Side-chain replacements in a minibinder against Stage V sporulation protein S

The target was Stage V sporulation protein S from the Terrabacteria group.

Target sequence: METLRVSGKSRPNAVAGAIAALLRTQGEVEVQAIGPAAVNQAVKAIAIARGYIVPDQLDLQTQPAFVKLDLEEEERTAVRFTIASYKTQ

Starting binder sequence: SSLEEEFAKAGKFTDEGMKQYMELFDLLENVHDKILNGESPEEAEKEFKKQLSKAAPMTRLIMLNTMKTMMKLLLKKLAQ

This is the structural model for those sequences.
């Protein structure tokens, strides 16, 4: 499963394009976001990607999970989004 | 673990839940911006709490963690 890393500076449309491409070709993708701005960009990108795959007769499901940052003193939000596509036909 | 159980109970991260999260994030940023600028955050906090109470369980779960992280960042900035 391919993993996309997102930052707070990532462009949601560009990330969404990558998500859509991987969903078309592999049916799944993982997105990792460290910090609250990155999480927000990831959520935006996933929402946009949902629109991009409609012409392919695909929709997506996503399951977030926290990645523990106890390894870092700052207790930053790290979220992993597991994304899978399915046919809407 | 109890964290995995909380995610399972919270259900799917739906399209509506994602929209709620994006709105909540913008509202929380506004609260923090007002505090940093020395403005009263009370109306912004009221709106944030209102929308948080309406949010789907998965959205609330992610946002509570975001609130904790952003509060630590805010306190760090105020200490400078």
């Amino acid at each position: 499963m391919e993993t996309l890393r997102v930052s707070g500076k990532s462009r949601p449309n560009a990330v969404a394009g990558a998500i859509a491409a991987l969903l078309r070709t592999q049916g799944e993708v993982e997105v990792q976001a460290i910090g609250p701005a990155a999480v927000n960009q990831a959520v935006k990108a996933i929402a946009i990607a949902r629109g991009y795959i409609v012409p392919d007769q695909l929709d997506l499901q996503t399951q977030p999970a926290f990645v523990k940052l106890d390894l870092e003193e700052e207790e930053r939000t790290a979220v992993r989004f597991t994304i899978a596509s399915y046919k809407t036909q | 673990s109890s964290l995995e159980e909380e995610f399972a109970k919270a259900g799917k991260f739906t399209d509506e839940g994602m929209k709620q999260y994006m709105e909540l994030f913008d509202l929380l940023e506004n609260v923090h911006d007002k505090i940093l600028n020395g403005e009263s955050p009370e109306e912004a906090e009221k709106e944030f709490k209102k929308q948080l109470s309406k949010a789907a369980p998965m959205t609330r779960l992610i946002m509570l963690n975001t609130m904790k992280t952003m509060m630590k960042l805010l306190l760090k900035k105020l200490a400078q």

All structures and outcomes described here were computed, and none was confirmed by experiment.

The first mutant changed T to D at position 66, in the binder's fourth helix, and was predicted to bind far better than the starting design. Threonine had only grazed target P36, whereas aspartate packed against it. Elsewhere, binder Y21 gained a contact with target N40, and binder M70 lost one with target P36. That proline appears to lie near the start of a helix, where a negative charge is often favorable, which may explain the gain. This mutant became the incumbent, the design on which further replacements were made.

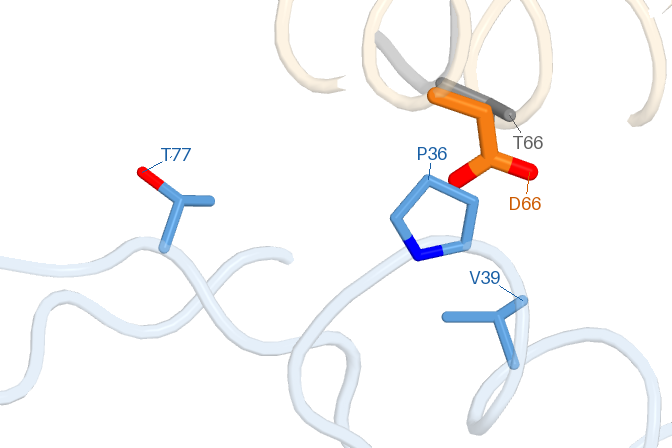
T to D at binder position 66, with the old side chain gray, the new one orange, and target P36, V39 and T77 blue. The close-ups each come from a single predicted structure, whose polar contacts are dashed; the text follows the consensus of the predictions, so the two can differ.

The second mutant combined D to I at position 66 with K to N at position 72, and its predicted binding was far worse. In the incumbent, D66 rested on target P36, while K72 just brushed target E74. The mutant could not be placed reliably on the target, so its contacts were unknown. Losing the aspartate was a plausible cause, though the two effects could not be separated.

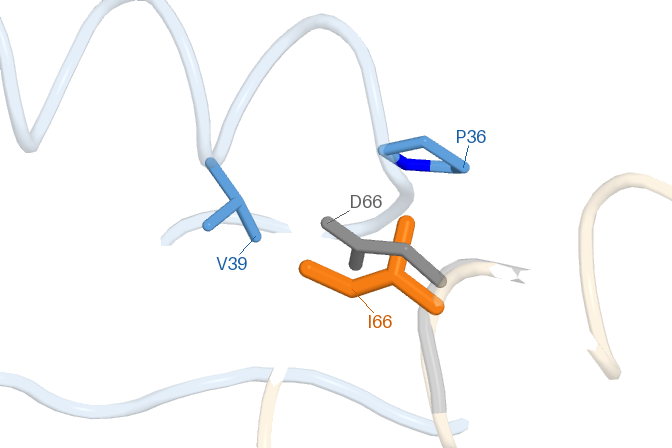
D to I at binder position 66, beside target P36 and V39.

Changing F to D at position 25 and D to G at position 66 gave a mutant predicted to bind far worse. F25, in the binder's second helix, had covered target P36, A37 and N40. No dependable pose emerged, perhaps because both replacements removed packing around the same proline, and glycine also tends to destabilize helices.

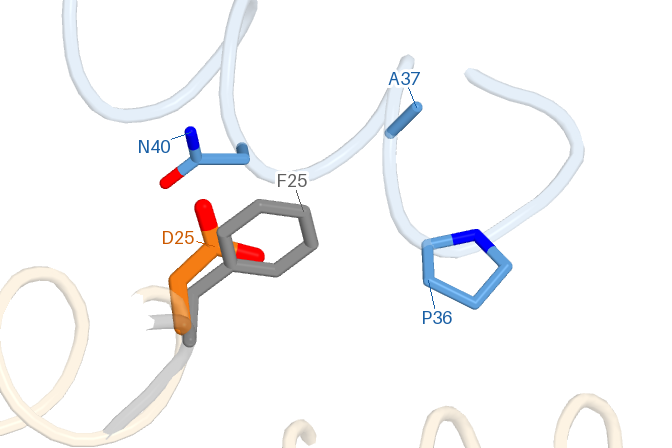
F to D at binder position 25, overlaid on the incumbent's pose near target P36, A37 and N40.

The fourth mutant carried M to S at position 18 and T to Q at position 69. It was expected to bind far worse. Binder M18 had packed against target V43, and binder T69 against target P36. Serine may have been too short and glutamine too long to preserve these contacts, but the mutant's placement was too uncertain to tell.

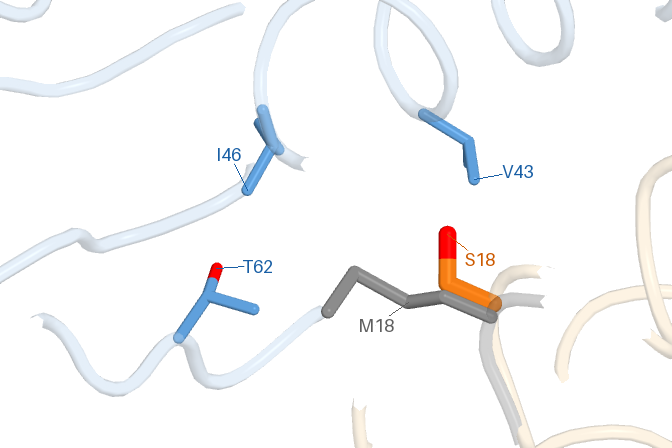
M to S at binder position 18, superimposed on the incumbent's pose with target V43, I46 and T62.

Next came G to Y at position 11 with N to V at position 65, and predicted binding fell far below the incumbent's. G11, in a binder loop, had lightly touched target Q63, and binder N65 had lain against F66 on a target strand. No trustworthy arrangement was found. Tyrosine may have restricted the loop, or the branched valine may have suited the fourth helix poorly.

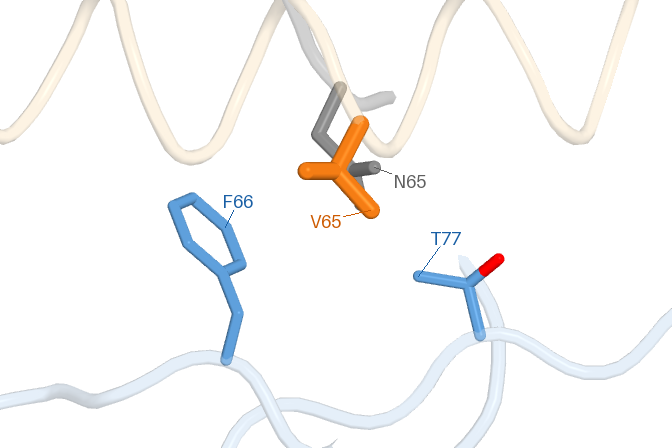
N to V at binder position 65, near target F66 and T77.

The sixth mutant, G to S at position 11 with K to R at position 72, was also predicted to bind far worse. The original residues made only glancing contact with target Q63 and E74, respectively, and the mutant had no reliable pose. The contacts did not explain so large a loss, although a need for glycine in the loop would fit both this mutant and the previous one.

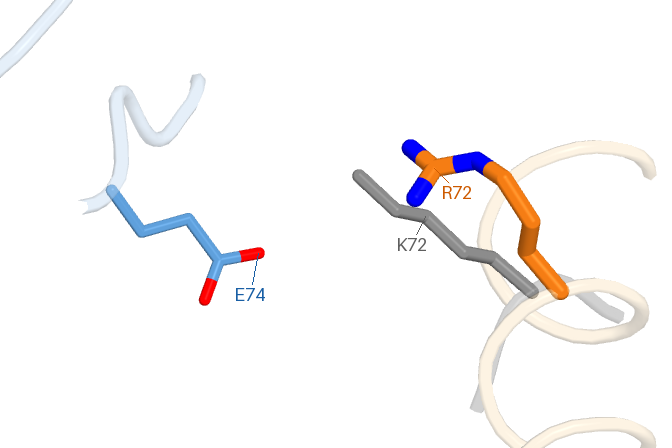
K to R at binder position 72, overlaid on the incumbent's pose beside target E74.

With M to S at position 18 and M to N at position 22, the design was computed to bind far worse. These methionines sat one turn apart on the binder's second helix, both against target V43, with M22 also reaching target K44. Short polar side chains probably could not cover the hydrophobic valine, though there was no credible pose to show this.

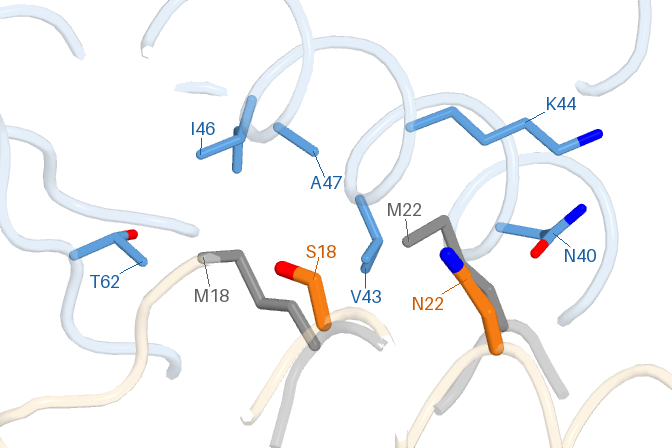
M to S at binder position 18 and M to N at position 22, on the incumbent's pose near target V43, K44 and I46.

The eighth mutant changed M to Y at position 18 and M to W at position 22. It too was predicted to bind far worse, and its position on the target was unresolved. Bulky, rigid rings may have fitted poorly where flexible chains had settled around target V43 and K44. Neither shrinking nor enlarging this pair had been tolerated.

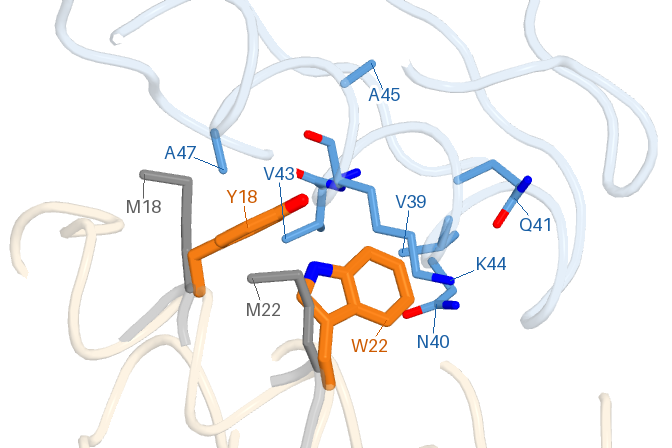
M to Y at binder position 18 and M to W at position 22, on the incumbent's pose near target N40, V43, K44 and A47.

A single replacement, D to A at position 66, made predicted binding far worse. Alanine still packed against target P36, but the binder shifted its pose. Contact with the proline was evidently not enough, which suggested that the carboxylate itself mattered.

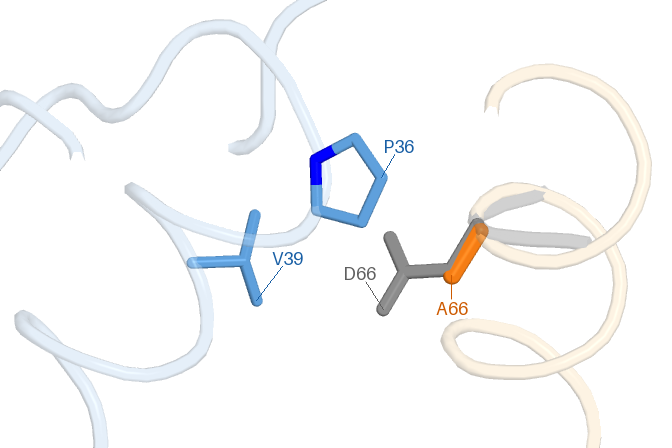
D to A at binder position 66, with target P36 and V39.

The tenth mutant changed only M to Q at position 22 and was predicted to bind far worse. Methionine had lain across target V43 and K44, whereas the glutamine mutant found no convincing placement. Because the two side chains are similar in length, the loss pointed to a need for nonpolar character here.

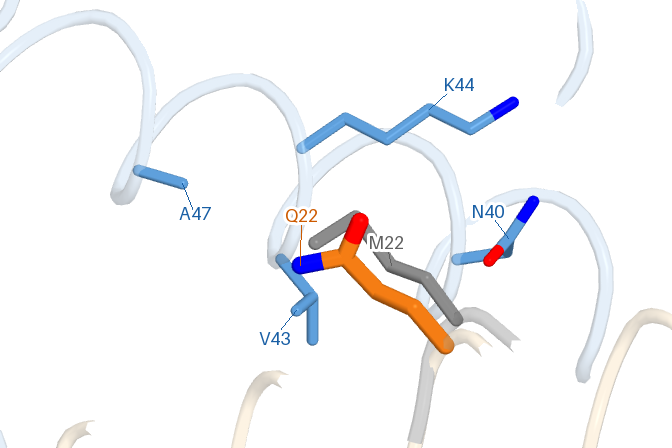
M to Q at binder position 22, among target N40, V43, K44 and A47.

Pairing M to F at position 18 with Y to F at position 21 led to far worse modelled binding. Binder Y21 had contacted target V39, N40 and V43, sharing the last with binder M18. The new contacts could not be established. A ring at position 18, the missing hydroxyl at position 21, or both could have been responsible.

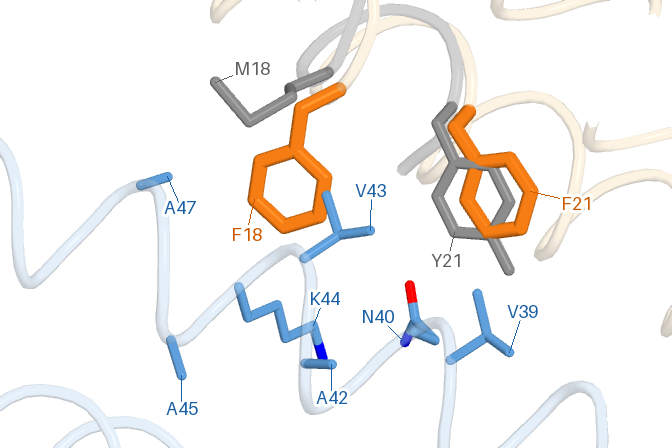
M to F at binder position 18 and Y to F at position 21, on the incumbent's pose near target V39, N40 and V43.

The twelfth mutant, F to R at position 7 with D to Y at position 66, was expected to bind far worse. F7, in the binder's first helix, had rested on target strand residues P64, A65 and F66, a nonpolar patch unlikely to welcome arginine. However, the mutant had no well-defined pose, and losing binder D66 might alone have accounted for the result.

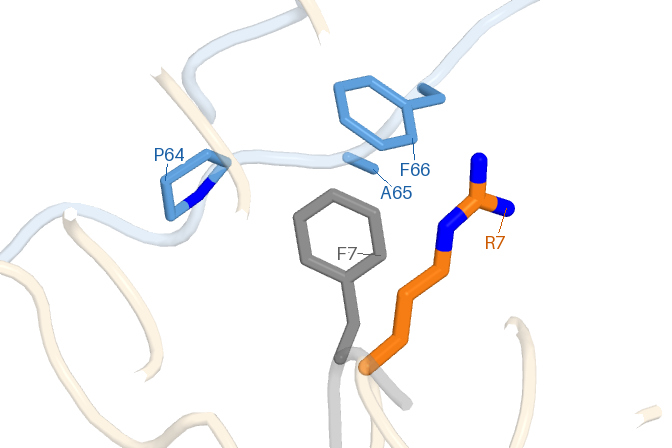
F to R at binder position 7, superimposed on the incumbent's pose with target P64, A65 and F66.

After a change of D to K at position 66, the design was predicted to bind far worse. A long, positive side chain replaced the short, negative one beside target P36, and the complex could no longer be modelled with confidence. This was consistent with a preference for a compact acidic group. The first mutant remained the incumbent.

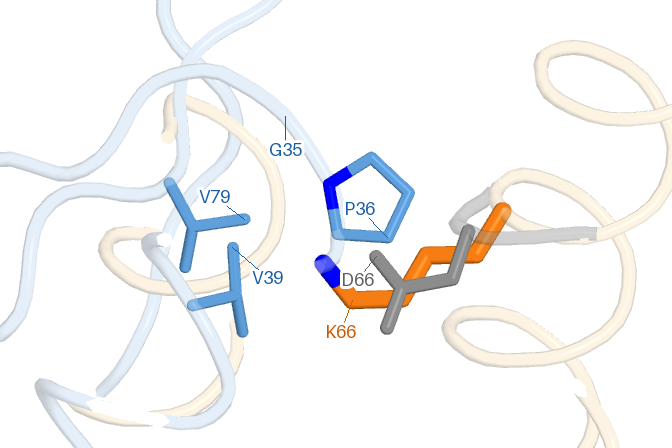
D to K at binder position 66, overlaid on the incumbent's pose with target G35, P36, V39 and V79.

The fourteenth mutant combined D to E at position 15 with A to S at position 44 and was predicted to bind better. E15, in the binder's second helix, kept the packing and salt bridge that aspartate had made with target R50. Position 44, in the third helix, had no persistent target contact before or after. Binder M70 also regained its contact with target P36. The longer glutamate may have reached the arginine more comfortably, but neither replacement was tested alone. Both were carried forward in the new incumbent.

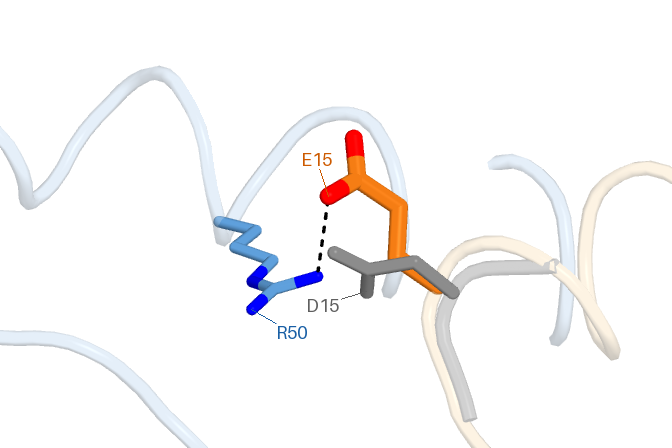
D to E at binder position 15, beside target R50.

Changing E to M at position 15 left predicted binding about the same. Methionine gave up the salt bridge but still packed against target R50 and additionally reached target A47, while binder G11 gained a backbone hydrogen bond to target Q63. These new contacts may have offset the lost charge pair. The incumbent kept E15.

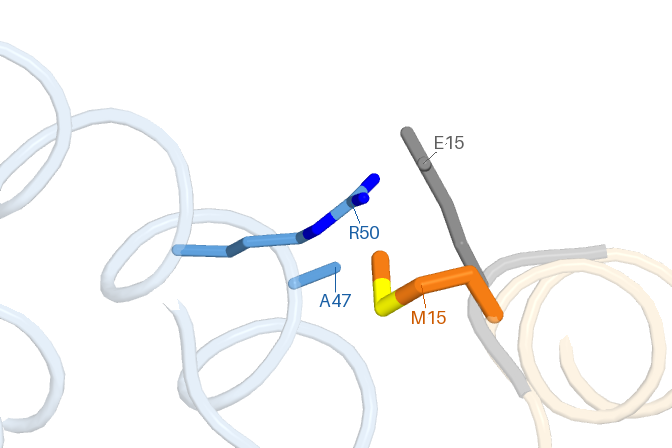
E to M at binder position 15, with target A47 and R50.

The replacement of D to A at position 66 was then repeated in the new incumbent, and the mutant was predicted to bind far worse. As before, alanine and aspartate both packed against target P36, so the difference seemed to lie in the aspartate's chemistry. D66 was retained.

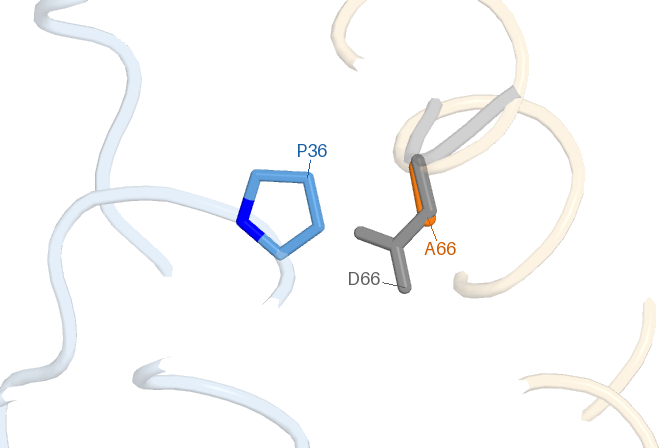
D to A at binder position 66, next to target P36.

The best design overall was the fourteenth mutant, carrying D to E at position 15, A to S at position 44 and T to D at position 66. It was predicted to bind far better than the starting design, with a confidently modelled interface.

Final binder sequence: SSLEEEFAKAGKFTEEGMKQYMELFDLLENVHDKILNGESPEESEKEFKKQLSKAAPMTRLIMLNDMKTMMKLLLKKLAQ

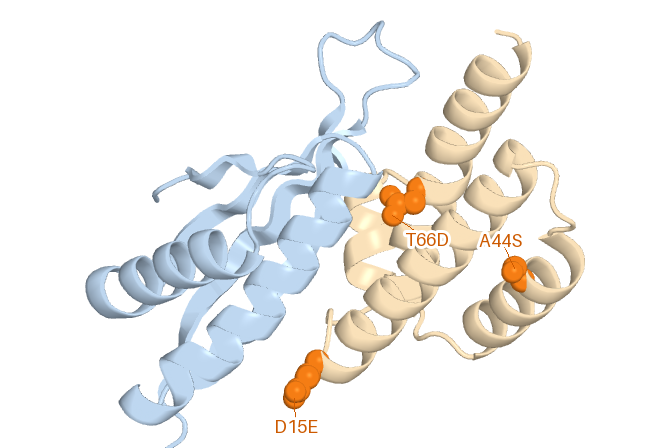
The whole final complex, with the target pale blue, the binder pale orange and the side chains that differ from the start as orange spheres.

Against this target, the predictions most clearly favored aspartate at binder position 66, beside target P36, and methionine at position 22, across target V43 and K44. The favored design also covered that target helix with binder M18, Y21 and F25, although these were changed only in double mutants. Opposite target R50, binder position 15 accepted either a salt-bridging glutamate or a packing methionine. The target's strand surface around P64 and F66 was met by binder N65 and the nonpolar L3, F7, F13, M58, L61 and I62, none of which was tested individually.

The predictions argued against alanine, lysine or the original threonine at binder position 66, and against glutamine at position 22. Less certainly, because the replacements came in pairs, they also disfavored making both M18 and M22 small and polar or both aromatic, putting charges in place of F7 or F25, and giving up the binder's loop glycine at position 11.